# Minibinder variants against a Clostridiaceae MIF-related protein

The target was a phenylpyruvate tautomerase MIF-related protein from Clostridiaceae.

Target sequence: MPYVKSVITIELDKPMEQRLKIFIGDLINELPGKDESYLMVSFHDNQTLYFRGVEQEAAAVIEVKILGSLDIRCKDKFTSKISEIFEQELYIPKENIYVIFEEIPDGSWGWNGELF

Starting binder: NALEKAIEKAVEEVKKKYGITLTKENLKELRFETENDEDYVIAEFKIKIGDDEYAVNTLVDLIFDEDDPDKLLGLDVYVDAVKIPTKEDAKKNR

Predicted complex (target, then binder):
């Protein structure tokens, strides 16, 4: 059960949102025990981000919540791939991208009116 | 014509990426939209394969000539196929 939230300084139009959602879905499908079926993705565009004390024209914070745990190598690979996508598609330099994982324990994730 | 070409390209790409053959009967939603000087087609399909049902989502960017807006130069296609989960699937897939 993954949730991917992106806080992004630049504006996304609908076609770009759709392409990014598809790319994120493909990356989620590569994670052990995860797939797109329960993926929720949100985009928060046109946001102000300060990094190293300076307002950034191009920056992003990508938060990845998953139920259970991921091997550190899976997280590193996901980080590399999603950073490349954001750089190629949005022209956000990788040095201005945070990718943050949060592993959610059993009992803390609900769907359809119950816990998983 | 451009709309038909977009659908054909989407079906072709779904077959290439997932091995799923879609027909006209599988099409559930079709939209042509223009946003921020981009023209695109969204086509959504459903298909049952064995006991499983899949939602297949496609987006096709229509690339027109800057000097001739009626001249289609190319199609960029993006597709995904997502199994529609059941409550029992959710409890198994953790």
């Amino acid at each position: 059960m993954p949730y991917v939230k992106s806080v992004i300084t630049i504006e996304l139009d609908k076609p770009m949102e759709q392409r990014l959602k598809i790319f994120i879905g493909d990356l989620i499908n590569e994670l052990p025990g995860k797939d797109e079926s329960y993926l929720m993705v949100s985009f928060h565009d046109n946001q102000t981000l300060y990094f190293r004390g300076v307002e950034q024209e191009a920056a992003a914070v990508i938060e990845v919540k998953i139920l259970g745990s991921l091997d550190i190598r899976c997280k590193d690979k996901f980080t590399s791939k999603i950073s490349e996508i954001f750089e190629q598609e949005l022209y956000i330099p990788k040095e201005n991208i945070y990718v943050i994982f949060e592993e959610i324990p059993d009992g803390s994730w609900g769907w359809n009116g119950e816990l998983f | 014509n451009a709309l038909e070409k977009a659908i054909e390209k989407a079906v072709e790409e779904v077959k290439k990426k997932y091995g799923i053959t879609l027909t006209k009967e599988n099409l559930k939603e079709l939209r042509f939209e223009t946003e921020n000087d981009e023209d695109y087609v969204i086509a959504e399909f459903k298909i049952k394969i064995g006991d499983d049902e899949y939602a297949v989502n496609t987006l096709v960017d229509l690339i027109f000539d800057e000097d001739d807006p009626d001249k289609l130069l190319g199609l960029d296609v993006y597709v995904d196929a997502v199994k529609i989960p059941t409550k029992e699937d959710a409890k198994k897939n953790r």

All structures and binding changes here came from a computational model assessing predicted interfaces, not from measurements.

## p.Asp89Asn and p.Arg94His

With these changes, the binder's predicted hold on the target tightened. In the terminal loop, Arg94 had made a salt bridge to target Asp106 and a backbone hydrogen bond to target Lys34. His94 instead hydrogen-bonded to Asp106 and rested against target Leu67, perhaps because its ring offered both polar atoms and a flat face. Position 89, in helix 3, only grazed target Tyr38 either way. This variant became the template, the best design so far and the basis for further changes.

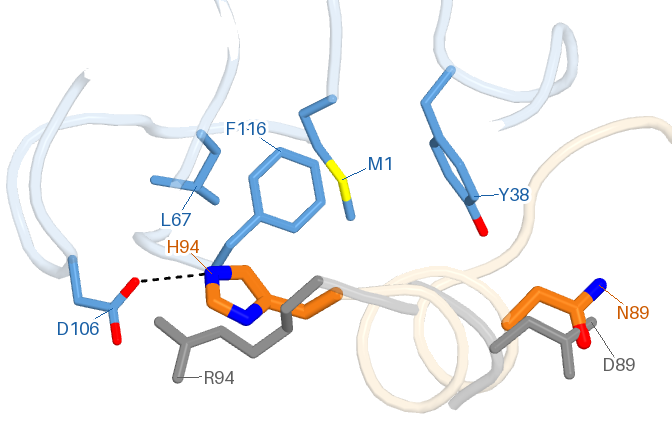
Binder p.Arg94His and p.Asp89Asn near target Tyr38, Leu67 and Asp106, with old side chains gray, new ones orange and target residues blue. Throughout, dashed lines are the polar contacts of just the one model drawn; some don't hold up in repeat predictions, and the text doesn't count them.

## p.Tyr40Leu, p.Asp61Thr and p.Asp80Asn

I'd call this set a heavy loser for predicted binding, since it gave no reliable pose. On the template's sheet, Tyr40 had lain against target Pro15, while Asp61 and Asp80 formed salt bridges with target Arg19 and Lys21. Removing those charges along with the ring may have been too much at once. The template stayed.

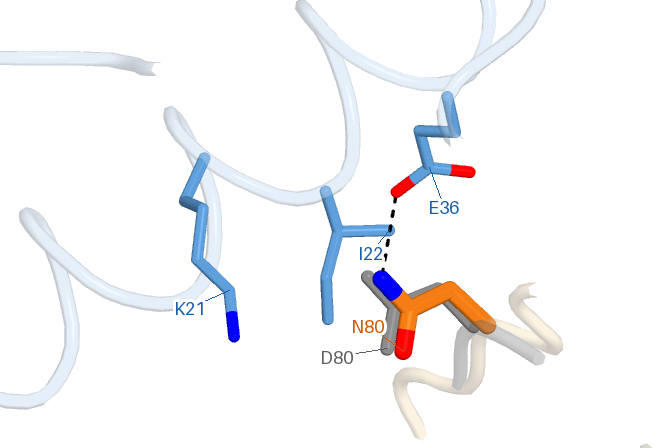
Binder p.Asp80Asn with target Lys21, Ile22 and Glu36.

## p.Thr58Val, p.Asp80Ser and p.Lys83Pro

Predicted affinity for this variant went up, and it became the template. Asp80, on strand 4, had paired with target Lys21 but also sat against the like-charged target Glu36. Ser80 only brushed target Ile22 and Glu36, so relief from repulsion may have offset the lost salt bridge. Pro83 kept the backbone hydrogen bond to target Ser37, and position 58 had no steady contact before or after.

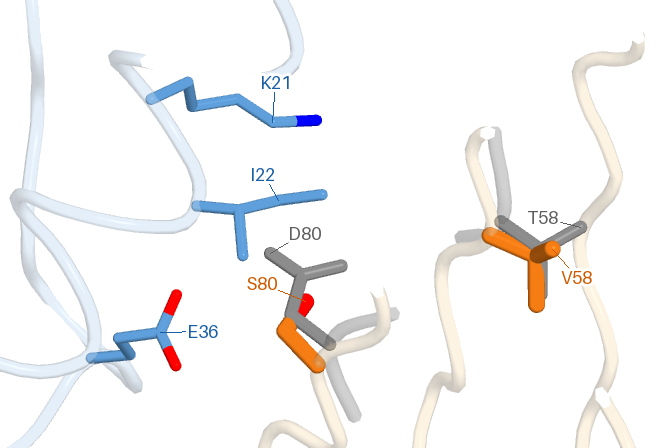
Binder p.Asp80Ser and p.Thr58Val, shown with target Lys21, Ile22 and Glu36.

## p.Tyr18Met and p.Pro83Asp

This variant came out as likely far looser than the template and was dropped. The model could not place it confidently. Tyr18, in helix 1, had only skimmed target Asp26, while Pro83 bonded to target Ser37 through its backbone. Lysine had made that bond too, so I would suspect the new negative charge near target Glu36, or the loss of Tyr18, before any strict need for proline.

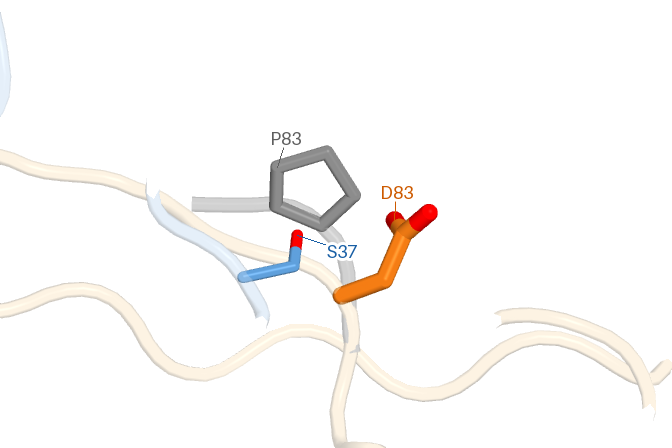
Binder p.Pro83Asp with target Ser37.

## p.Ala81His and p.Pro85Tyr

Carrying these changes, the design was predicted to be a much weaker binder, with no dependable pose, and was discarded. Ala81, on strand 4, had been at the fringe of target Glu36, and Pro85, in the following loop, had leaned on target Tyr38. Both replacements added bulk, and losing proline may also have relaxed the loop.

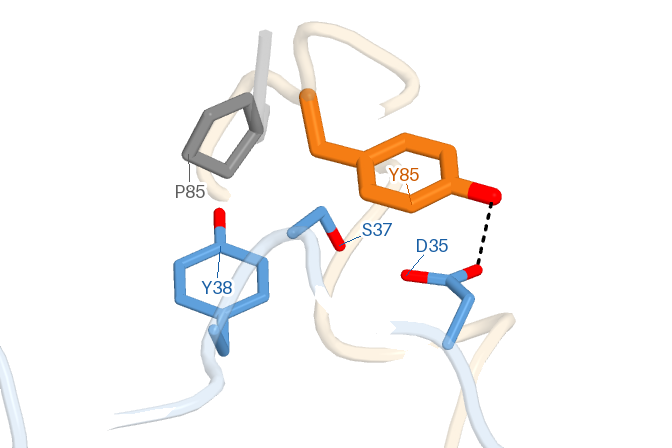
Binder p.Pro85Tyr with target Asp35, Ser37 and Tyr38.

## p.Asp61Gln, p.Val82Lys and p.Pro85Asp

With this trio, the modelled grip loosened sharply and no trustworthy pose emerged, so the template stood. The changes removed Asp61's salt bridge with target Arg19 and put charges where Val82 and Pro85 had packed against target Glu36 and Tyr38. Lysine near glutamate sounds attractive, but burying charged groups costs hydration, which may have mattered more.

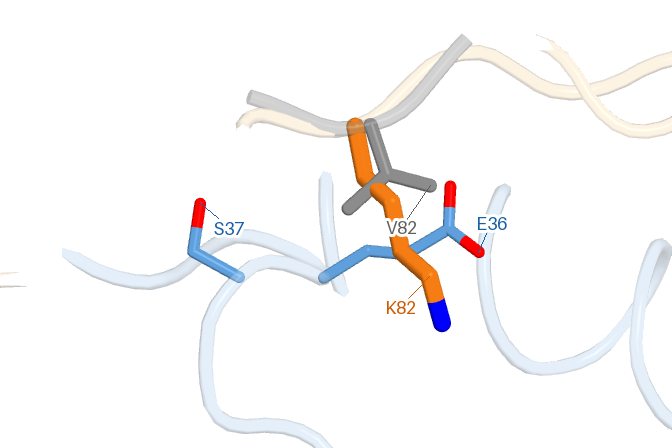
Binder p.Val82Lys, laid onto the template's pose, with target Glu36 and Ser37.

## p.Asp61Leu and p.Val82Phe

I'd call this pair a predicted winner, and it became the template. Val82 had touched target Glu36, whereas Phe82 covered both Glu36 and Ser37. On strand 3, Leu61 gave up the salt bridge to target Arg19 and made only glancing contact with it and Pro15. Binder Ile42 also gained packing on target Gln18, and Pro85 on target Trp111. Broader packing probably outweighed the lost ion pair.

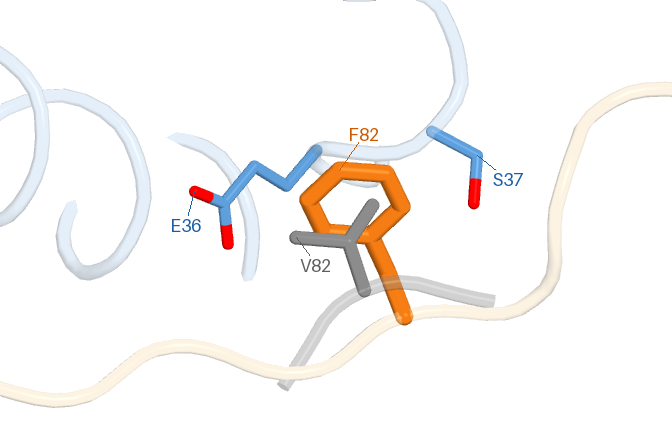
Binder p.Val82Phe with target Glu36 and Ser37.

## p.Tyr18Leu and p.Pro85Val

Predicted affinity for this variant fell steeply, no credible pose remained, and it was rejected. Pro85 had nestled against target Ser37, Tyr38 and Trp111. Valine is similarly small and nonpolar but lacks proline's backbone constraint. Tyr18 made little contact with target Asp26, yet might have supported the binder's fold, so either change could have been responsible.

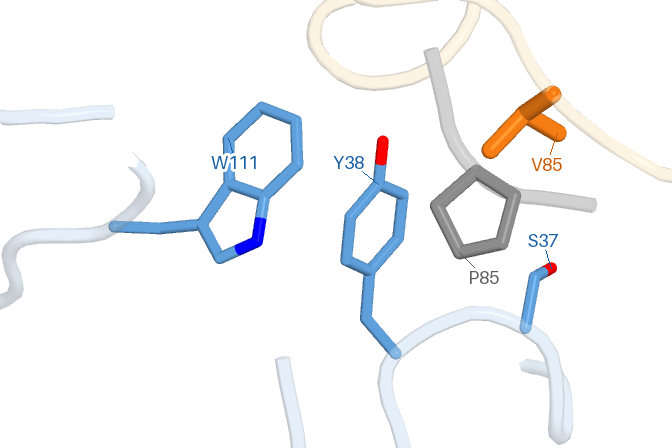
Binder p.Pro85Val with target Ser37, Tyr38 and Trp111.

## p.Tyr78Leu, p.Pro85Leu and p.His94Trp

The model judged this variant much looser than the template and could not settle on a pose, so it was set aside. Tyr78, on strand 4, had spread across target Arg19, Ile22 and Phe23, a helical surface that leucine would probably cover less well. Pro85's fit against target Ser37, Tyr38 and Trp111 was disturbed too, and a bigger ring replaced His94 beside target Leu67.

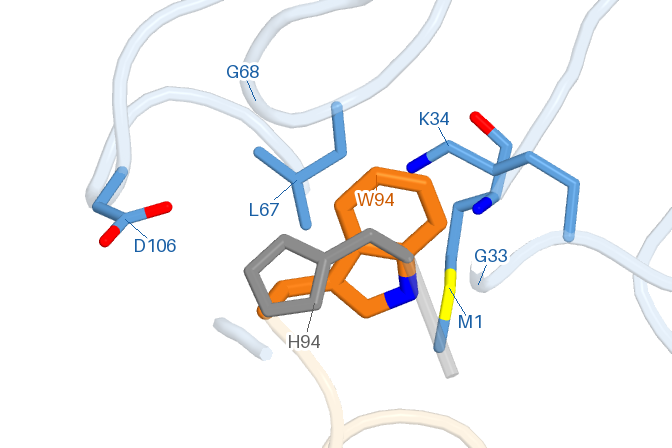
Binder p.His94Trp, laid onto the template's pose, with target Met1, Lys34, Leu67 and Asp106.

## p.Leu30Phe, p.Arg31Glu and p.Ala90Leu

Carrying these changes, the design was probably a stronger binder by the model's reckoning, and it became the template. Ala90, in helix 3, had sat against target Tyr38, Trp111 and Phe116. Leu90 lost the backbone hydrogen bond to Tyr38 but kept that packing and reached target Met1, plausibly filling the hydrophobic patch better.

Positions 30 and 31, in helix 2, had no lasting target contact before or after. Elsewhere, binder Glu35 and Glu44 gained salt bridges to target Lys14 and Lys21, and binder Asn57 hydrogen-bonded to Lys21, so the credit could not go to leucine alone.

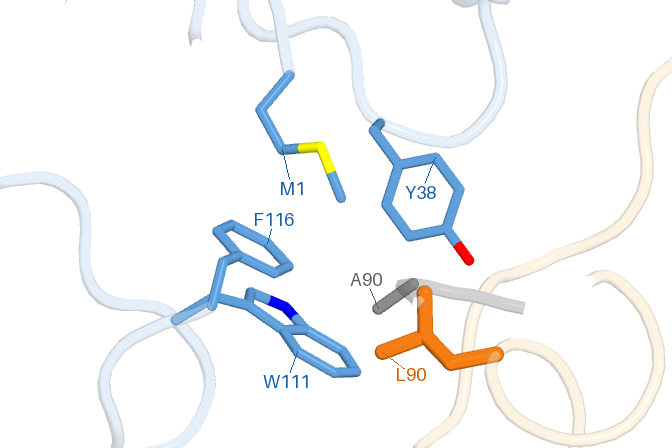
Binder p.Ala90Leu with target Met1, Tyr38, Trp111 and Phe116.

## p.Tyr40Trp and p.Lys46Pro

With this pair, the computed hold loosened, and the template was kept. Trp40, on strand 2, lay on target Pro15 just as tyrosine had. Position 46 never engaged the target, but proline often distorts a strand. That might explain why binder Asn57 and Ser80 lost their packing on target Ile22.

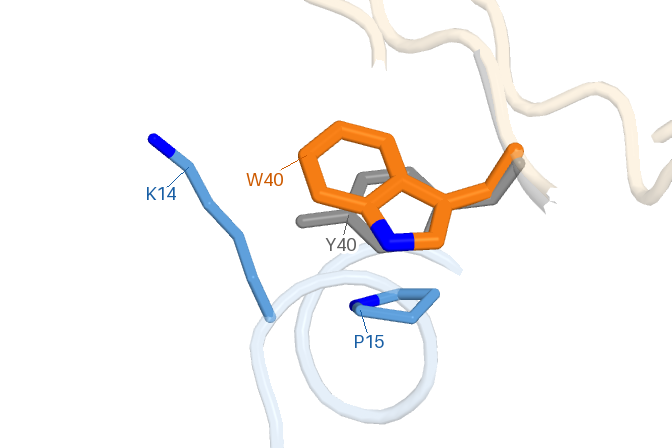
Binder p.Tyr40Trp with target Lys14 and Pro15.

## p.Tyr40Trp and p.Asn89Glu

I'd call this combination a loser for modelled binding, and it was not retained. Trp40 extended the packing from target Pro15 to Lys14, while Glu89 just grazed target Tyr38, where asparagine had no steady contact. Binder Lys87 lost its salt bridge to target Glu114, possibly because the new acid nearby competed for it.

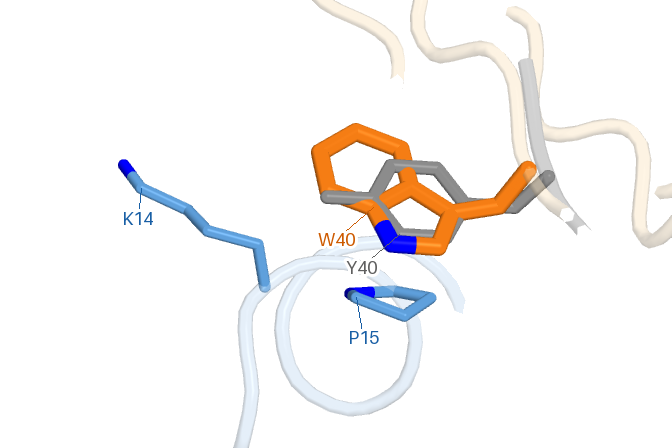
Binder p.Tyr40Trp with target Lys14 and Pro15.

## p.Val11Ala, p.Tyr40Trp and p.Lys87Arg

Predicted affinity for this variant rose, making it the template. Lys87, in helix 3, had formed a salt bridge with target Glu114. Arg87 instead packed against Glu114 and Trp111 and hydrogen-bonded to the Trp111 backbone, a role suited to its flat, donor-rich tip. Trp40 again rested on target Pro15, and position 11, in helix 1, stayed off the interface. Since Trp40 had also appeared in the poorer variants, arginine seemed the likelier contributor, though it was not tested alone.

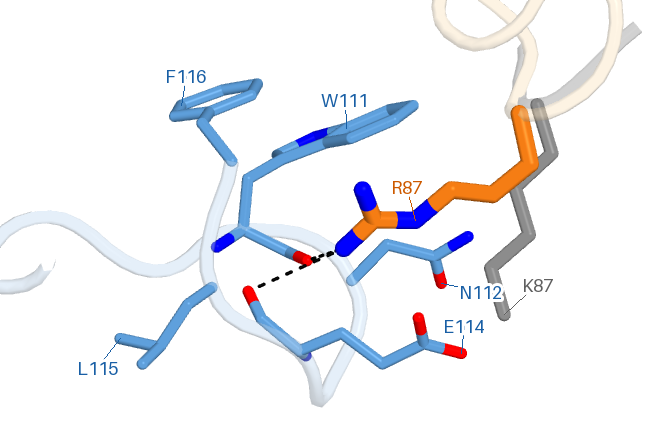
Binder p.Lys87Arg with target Trp111, Glu114 and their neighbours.

## p.Lys17Phe, p.Ala43Gly and p.Phe82Leu

This variant was modelled as far looser than the template and went no further. Lys17, in helix 1, had formed a salt bridge with target Asp26, and Phe17 found nothing in its place. Leu82 kept target Glu36 but lost Ser37. Gly43 brushed target Gln18 as alanine had, but may have made strand 2 floppier. Binder Glu35 also lost its salt bridge to target Lys14.

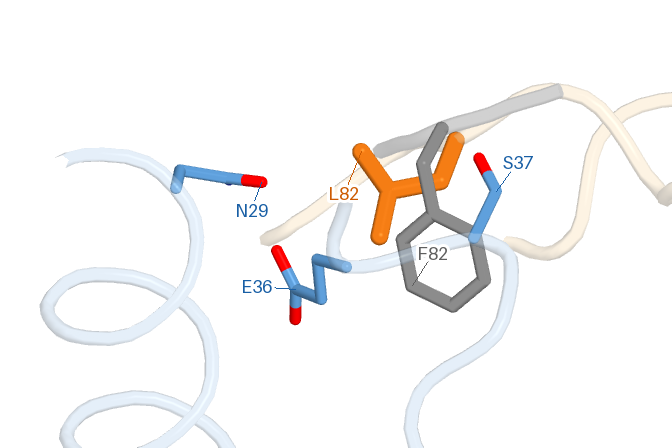
Binder p.Phe82Leu with target Asn29, Glu36 and Ser37.

## p.Ile42Tyr, p.Glu44Asp and p.Ser80Gln

Carrying these changes, the design was expected to bind much more weakly and was dropped. On strand 2, Tyr42 kept isoleucine's packing on target Lys14 and Gln18 and added a hydrogen bond to Gln18. Gln80 kept serine's contact with target Ile22 and added hydrogen bonds to its backbone and to target Glu36.

However, the shorter Asp44 lost the salt bridge to target Lys21, and hydrogen bonds from binder Asn57 to Lys21 and from the binder's Val58 backbone to Gln18 disappeared. The larger side chains may have displaced the sheet from the target helix.

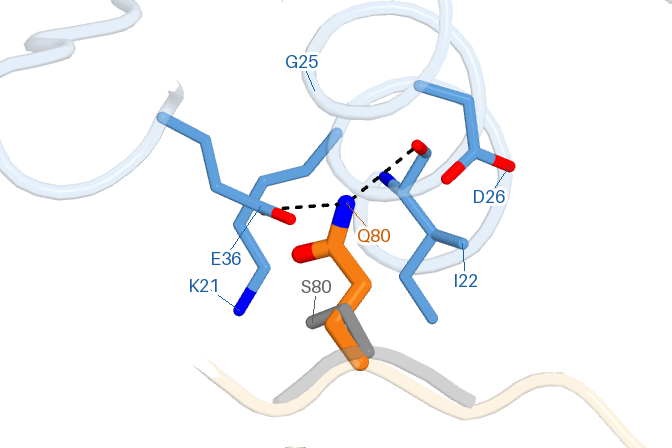
Binder p.Ser80Gln with target Lys21, Ile22, Asp26 and Glu36.

## p.Glu35Ser and p.Pro85Lys

With these changes, the predicted hold slackened, so the template remained. Ser35, on strand 1, lost glutamate's salt bridge to target Lys14, although binder Glu33 took it over. Lys85 gained a salt bridge to target Asp35 and a backbone hydrogen bond to target Tyr38, but gave up proline's packing on Tyr38 and Trp111. Binder Pro83's bond to target Ser37 also vanished. The new polar contacts apparently did not repay these losses.

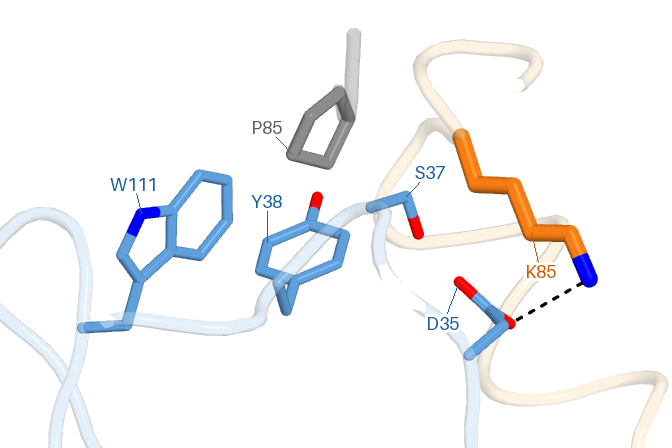
Binder p.Pro85Lys with target Asp35, Ser37, Tyr38 and Trp111.

## p.Thr86Glu and p.Arg87Gly

I'd call this pair about neutral for predicted binding, and the template was kept. Glu86, in the loop, lost threonine's faint contacts with target Tyr38 and Trp111. Gly87 gave up arginine's hydrogen bond and packing, barely reaching Trp111. The contacts did not explain why this cost so little, and the result weakened the case for Arg87 being important.

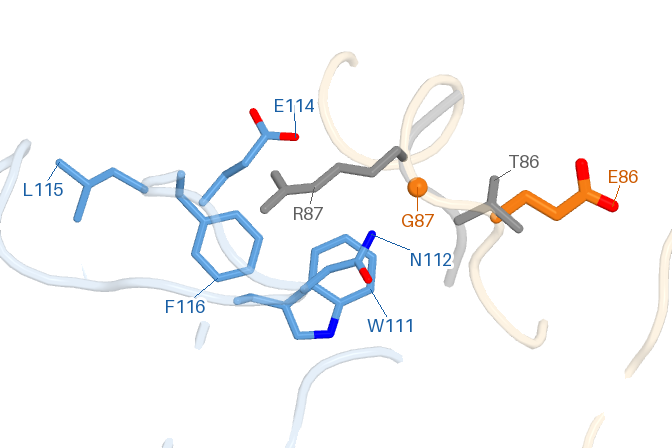
Binder p.Arg87Gly and p.Thr86Glu with target Trp111, Glu114 and their neighbours.

## The best design and what the predictions favored

The best design was the template that emerged with p.Val11Ala, p.Tyr40Trp and p.Lys87Arg. It had a confidently modelled interface and was predicted to bind far better than the starting binder. It also carried p.Leu30Phe, p.Arg31Glu, p.Thr58Val, p.Asp61Leu, p.Asp80Ser, p.Val82Phe, p.Lys83Pro, p.Asp89Asn, p.Ala90Leu and p.Arg94His.

Final binder: NALEKAIEKAAEEVKKKYGITLTKENLKEFEFETENDEDWVIAEFKIKIGDDEYAVNVLVLLIFDEDDPDKLLGLDVYVSAFPIPTRENLKKNH

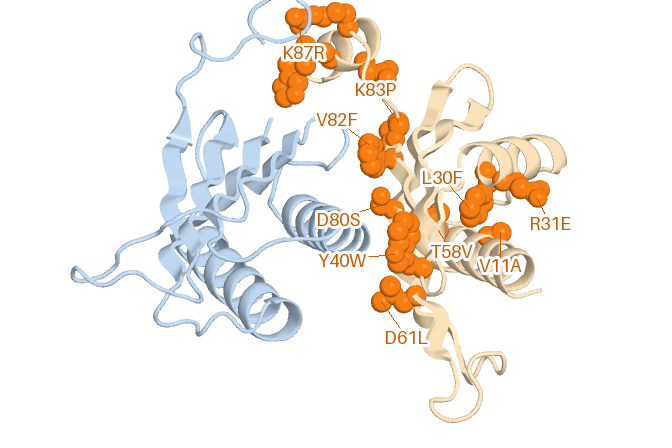
The whole final complex, with the target pale blue, the binder pale orange and side chains that differ from the start as orange spheres.

Because changes always came in groups, these preferences were inferences. Along the target helix from Lys14 to Asp26, the predictions favored a sheet bearing nonpolar side chains at binder positions 42 and 59, aromatics at 40 and 78, and a small residue at 80. Around these, binder Glu35, Glu44 and Lys17 complemented target Lys14, Lys21 and Asp26, with hydrogen bonds from binder Asn57 and the Val58 backbone.

Over the target's Glu36 to Tyr38 stretch and its Trp111 and Phe116 rings, the predictions favored binder Phe82, a backbone hydrogen bond from position 83, Pro85 and a hydrophobic residue such as Leu90. Arg87 and the salt bridges from Asp61 and Asp80 appeared dispensable.

Above all, the predictions argued against replacing binder Pro85, since every variant that did so fared worse. They also cautioned against replacing Tyr18, removing the charge at 17, shortening Glu44, adding bulk at 42 and 80, or putting proline or glycine into strand 2.